The target was a bacterial transporter, possibly a single domain of it.

Target sequence: MSQFIATIKKINSIDSLNIVEFSFCNQTLKMMSLDLSKDVQIDKKVKLSVNPSNIIIAKDFFGEISLSNQLVATINSIENGELLSSVILNIENIYFESIITVDSSKRMNLQKGDKVTMLIKASNLSIEEILND

Starting nanobody, numbered sequentially along the chain: QVQLVESGGGLVQPRGSLRLSCAASGFTPNFFRHSWYRQAPGKEREMVSTIRILIGEENYSDSVKGRFTISRDNAKNTVYLHMNSLKPEDTAVYYCNAIGTSGEPWGQGTQVTVSS

Every structure and outcome below came from computational prediction, and none was confirmed by experiment.

The first design made p.Leu54Arg in the binder's CDR2, where leucine had rested against target Pro52 and Ile99. The predicted binding call was a loss, so the starting nanobody remained the current lead. The variant could not be placed reliably on the target, leaving no contacts to explain the result.

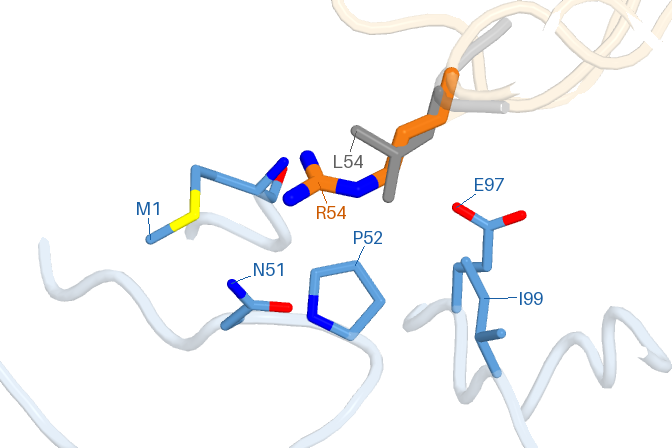
Binder p.Leu54Arg near target Pro52, Glu97 and Ile99, with the old side chain gray, the new one orange and target residues blue. Throughout, dashed lines are the polar contacts of just the one model drawn; the text follows the consensus of the predictions, so the two can differ.

The next design carried p.Leu54Trp/p.Gly103Tyr. Binder Leu54 lay against target Pro52 and Ile99, while Gly103 in CDR3 grazed target Tyr95. Predicted binding was essentially unchanged, and neither mutation was kept. Trp54 retained both partners and added target Ser53, whereas Tyr103 still only grazed Tyr95. The extra aromatic bulk apparently found little useful surface.

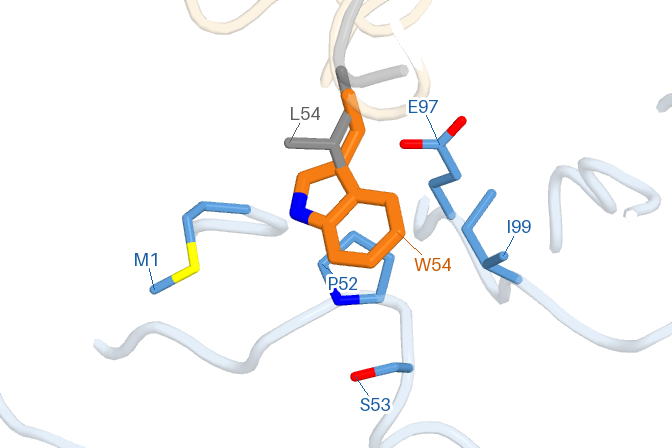
Binder p.Leu54Trp near target Pro52, Ser53 and Ile99.

In p.Phe32Val/p.Thr101Ala, two side chains shrank. CDR1 Phe32 had sat against target Ile88, Tyr95, Phe96 and Glu97, and CDR3 Thr101 had hydrogen-bonded to the backbones of target Gln3 and Tyr95. We called the pair a loser for predicted binding, by a wide margin. No dependable complex emerged. Losing the broad aromatic contact was a plausible cause, though the two mutations were not separated.

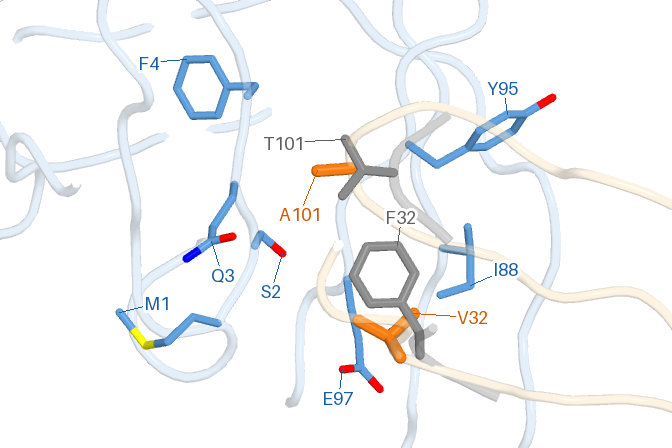
Binder p.Phe32Val/p.Thr101Ala near target Gln3, Ile88, Tyr95 and Glu97.

The mutation p.Glu57Asn replaced a CDR2 glutamate that hydrogen-bonded to the backbone of target Glu82. Judged against the current lead, its modelled hold was looser, and it was dropped. Its placement was uncertain, so it could only be guessed that the shorter, neutral side chain made a poorer partner for that backbone.

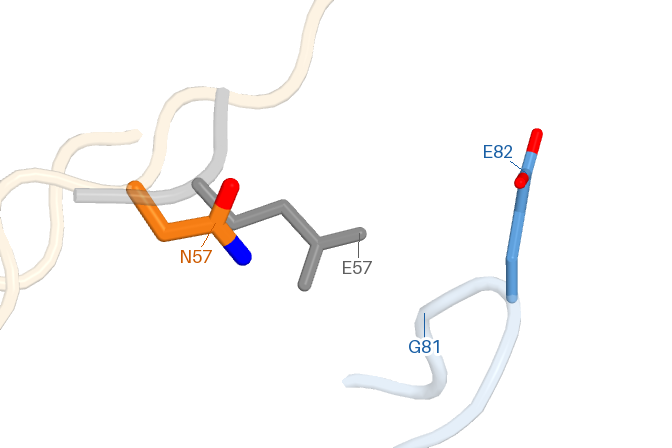
Binder p.Glu57Asn near target Gly81 and Glu82.

In CDR3, p.Ile99Leu changed a binder residue that touched target Ile88 and Tyr95. It strengthened predicted binding and became the current lead. Leu99 lay against Tyr95, and the nanobody shifted on the target. Binder Arg52 traded hydrogen bonds to the backbones of target Glu79 and Leu84 for bonds to Ser77 and Ser86, while binder Arg33 lost its bond to Ser77. Moving the side chain's branch point probably let the whole interface settle differently.

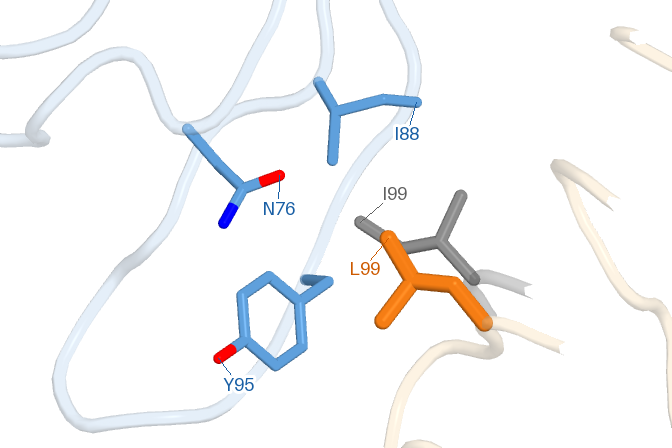
Binder p.Ile99Leu near target Asn76, Ile88 and Tyr95.

On that background came p.Ile55Leu/p.Leu99Phe. CDR2 Ile55 now leaned on target Glu79 and Ser86, and binder Leu99 on target Tyr95. The computed binding call was a loss, and the lead stood. Phe99 reached target Asn76, Ile88 and Tyr95, but Leu55 only brushed target Ser86 and Ile99. Binder Arg52 gained a salt bridge to target Glu79 while losing hydrogen bonds to Ser77 and the Ser86 backbone. A poorer CDR2 fit may have outweighed the added contacts, though neither mutation could be blamed alone.

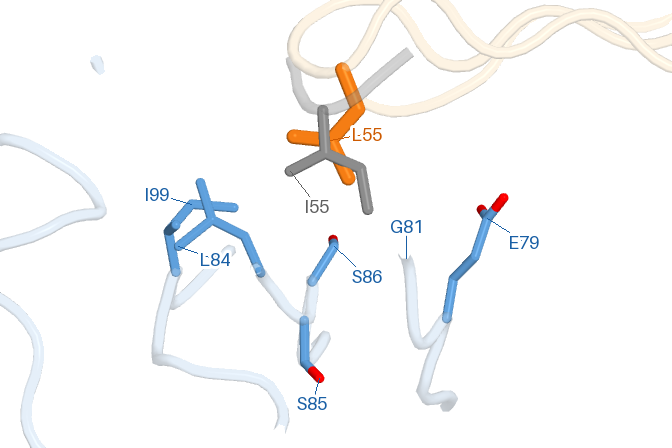
Binder p.Ile55Leu near target Glu79, Ser86 and Ile99.

With p.Ile55Asn/p.Leu99Ser, polar side chains replaced the same two residues, which faced target Glu79, Ser86 and Tyr95. The outcome for predicted binding was a steep decline, and the pair was discarded. There was no trustworthy arrangement to inspect. Small polar groups cover less surface and are costly to remove from water, so one or both sites probably needed hydrophobic bulk.

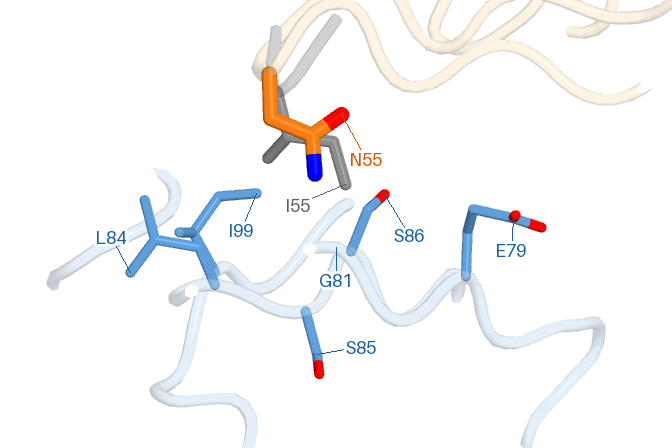
Binder p.Ile55Asn, overlaid on the earlier design's pose, near target Glu79, Leu84 and Ser86.

The mutation p.Thr101Ser removed a methyl group from a residue that touched target Phe4, hydrogen-bonded to the target Gln3 backbone and paired backbone to backbone with target Tyr95. We rated it a winner for predicted binding and carried it forward. Ser101 kept those bonds, added another to the Tyr95 backbone and nestled against Gln3 instead of Phe4. Binder Phe32 also reached target Ser2. Without the methyl, the hydroxyl may have approached the target backbone more freely.

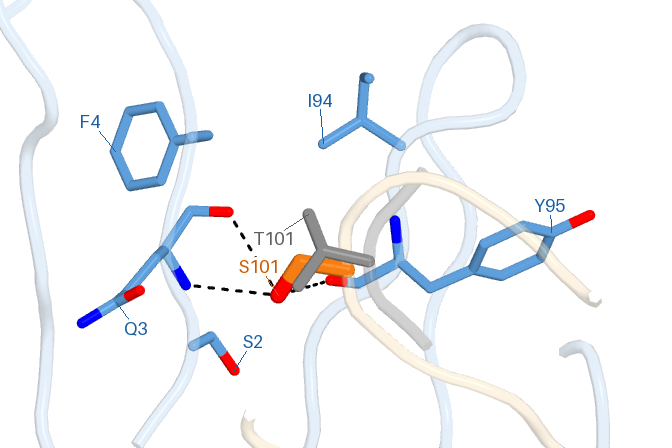
Binder p.Thr101Ser near target Gln3, Phe4 and Tyr95.

Next came p.Leu54Arg/p.Glu57Thr. Binder Leu54 contacted target Pro52 and Ile99, while binder Glu57 by now only skimmed target Glu79, Asn80 and Gly81. Compared with the current lead, the modelled hold was firmer, and both mutations were adopted. Arg54 kept leucine's partners and added target Glu97, Thr57 remained peripheral, and binder Ile55 gained target Leu84 and Ile99. Because p.Leu54Arg alone had fared worse in the starting nanobody, the gain presumably depended on Thr57, the intervening mutations or both.

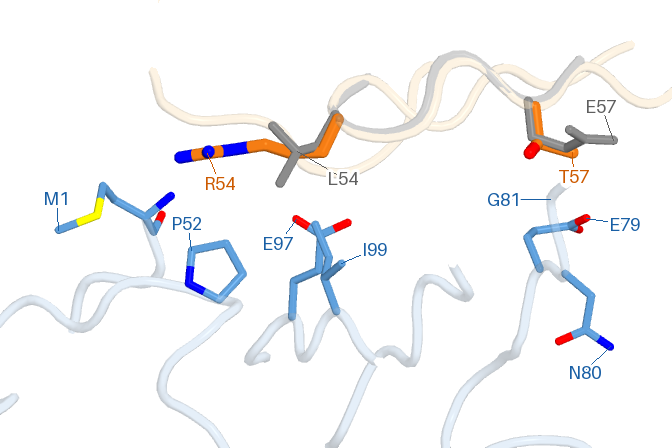
Binder p.Leu54Arg/p.Glu57Thr near target Pro52, Glu79, Gly81 and Glu97.

The p.Arg54Ser design shortened the side chain lying across target Pro52, Glu97 and Ile99. It left predicted binding about the same, so arginine stayed. Ser54 hydrogen-bonded to Glu97 and still touched Ile99, while binder Ile55 lost some packing. The new bond may have offset the lost surface, and a positive charge here seemed dispensable.

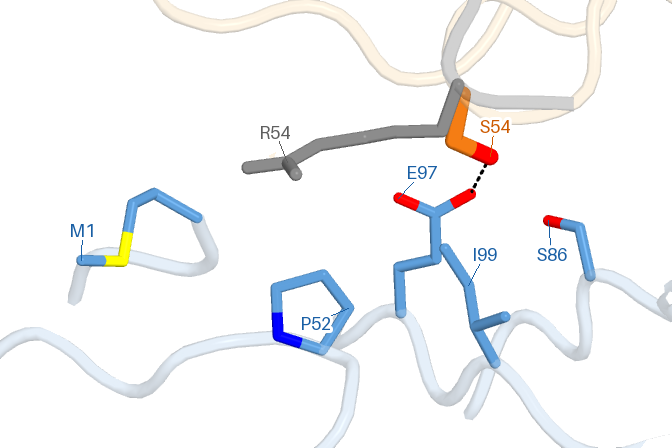
Binder p.Arg54Ser near target Pro52, Glu97 and Ile99.

In p.Leu99Asn, an amide of similar size replaced the leucine resting on target Tyr95. The predicted binding call was a loss, and leucine was retained. Asn99 made no persistent target contact, and binder Phe32 lost target Ser2 and Phe96, although binder Arg54 formed a salt bridge with target Glu97. Hydrophobic contact with Tyr95 likely helped seat the surrounding interface.

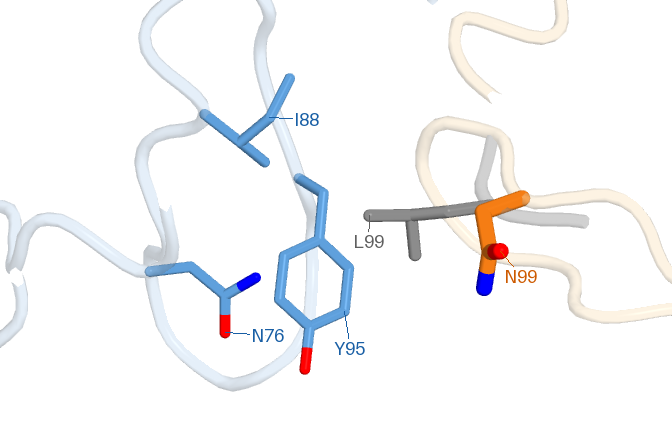
Binder p.Leu99Asn near target Asn76, Ile88 and Tyr95.

The mutation p.Leu99Glu put a negative charge in place of that same contact with target Tyr95. The outcome for computed binding was a large decline, leaving the lead unchanged. Glu99 found no stable partner, and binder Phe32 again lost target Ser2 and Phe96. The salt bridge from binder Arg54 reappeared without rescuing the design. A carboxylate was probably even less suited than an amide to this nonpolar patch.

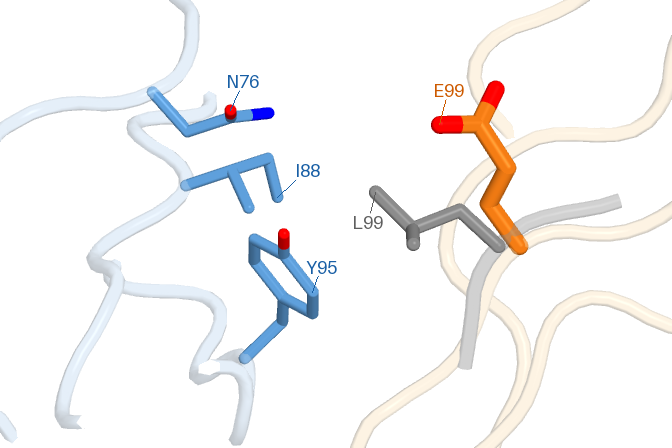
Binder p.Leu99Glu near target Asn76, Ile88 and Tyr95.

With p.Phe32Lys, a flexible, charged chain replaced the ring spanning target Ser2, Ile88, Tyr95, Phe96 and Glu97. We called it a heavy loser for predicted binding and set it aside. The variant could not be positioned with confidence, but lysine presumably could not supply the ring's flat, nonpolar face.

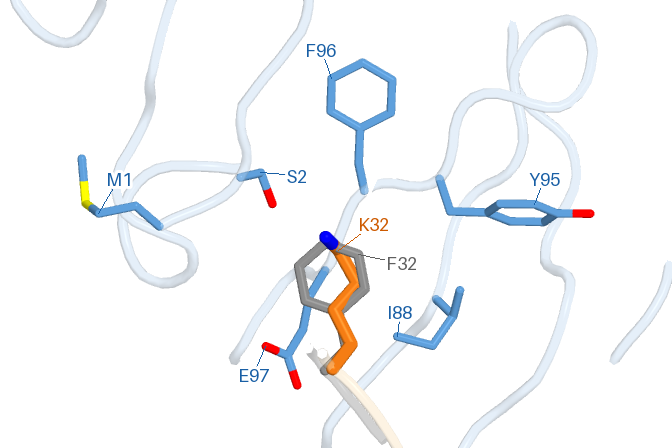
Binder p.Phe32Lys near target Ile88, Tyr95, Phe96 and Glu97.

Another design combined p.Asn30Ser/p.Ser101Gly. CDR1 Asn30 lightly touched target Met1 and Gln3, while binder Ser101 bonded to the backbones of target Gln3 and Tyr95. Against the current lead, the expected hold was looser, and neither mutation was kept. Ser30 only grazed Met1, and Gly101 retained just the backbone pairing with Tyr95. Losing the hydroxyl's bonds was the likelier cause, although it was not tested alone.

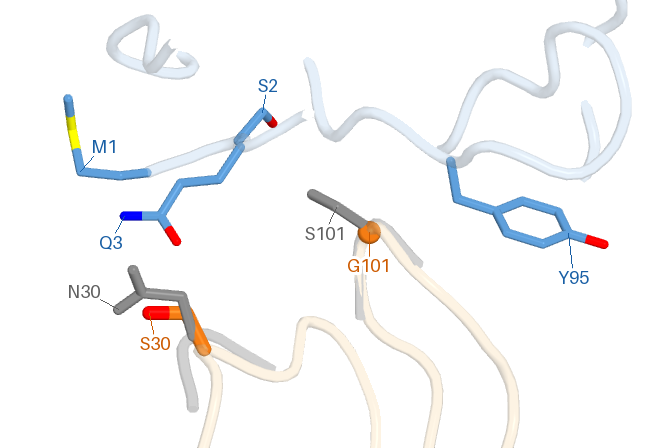
Binder p.Asn30Ser/p.Ser101Gly near target Met1, Gln3 and Tyr95.

In CDR2, p.Arg52Trp replaced an arginine that hydrogen-bonded to target Ser77 and Ser86 and lay against Glu79 and Ser86. It strengthened predicted binding and became the current lead. Trp52 hydrogen-bonded to target Glu79 and covered Glu79, Ser86 and Ile88, while binder Leu99 also reached Ile88. The indole probably suited this mixed surface by offering both a hydrogen-bond donor and a broad hydrophobic face.

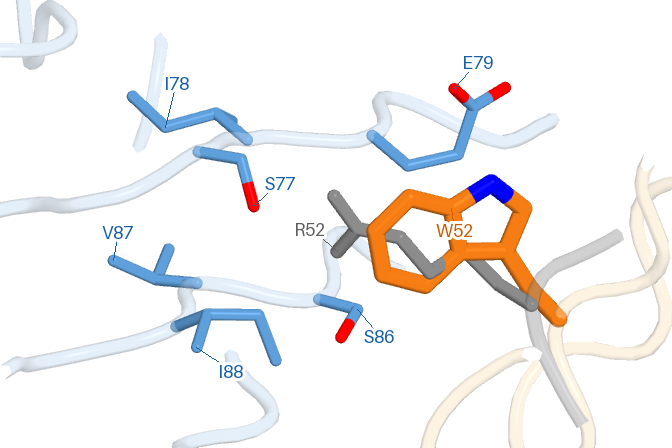
Binder p.Arg52Trp near target Ser77, Glu79, Ser86 and Ile88.

The best design overall carried p.Arg52Trp/p.Leu54Arg/p.Glu57Thr/p.Ile99Leu/p.Thr101Ser. It was predicted to bind far better than the starting nanobody, with a confidently modelled interface.

Final sequence: QVQLVESGGGLVQPRGSLRLSCAASGFTPNFFRHSWYRQAPGKEREMVSTIWIRIGTENYSDSVKGRFTISRDNAKNTVYLHMNSLKPEDTAVYYCNALGSSGEPWGQGTQVTVSS

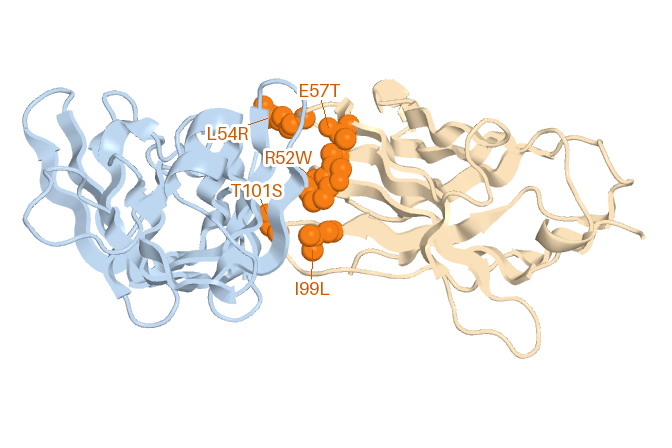
The whole final complex, with the target pale blue, the binder pale orange and side chains that differ from the start as orange spheres.

The predictions favored a binder that covered target Ile88 and Tyr95 with nonpolar side chains and placed hydrogen bonds around that patch. On the binder, this meant an aromatic ring at position 32, leucine at 99 and tryptophan at 52, which joined Asn59 in bonding to target Glu79. Binder position 101 did best with serine, whose small hydroxyl-bearing side chain reached the target backbone at Gln3 and Tyr95. Binder Ile55 appeared worth keeping, although it was only changed in pairs. Binder position 54 accepted varied side chains depending on background, and the contribution of Thr57 was never isolated.

The predictions disfavored polar or charged residues at binder position 99, replacement of the ring at 32, and designs that removed the hydroxyl at 101. Added salt bridges to target Glu79 or Glu97 did not make up for lost packing or backbone hydrogen bonds.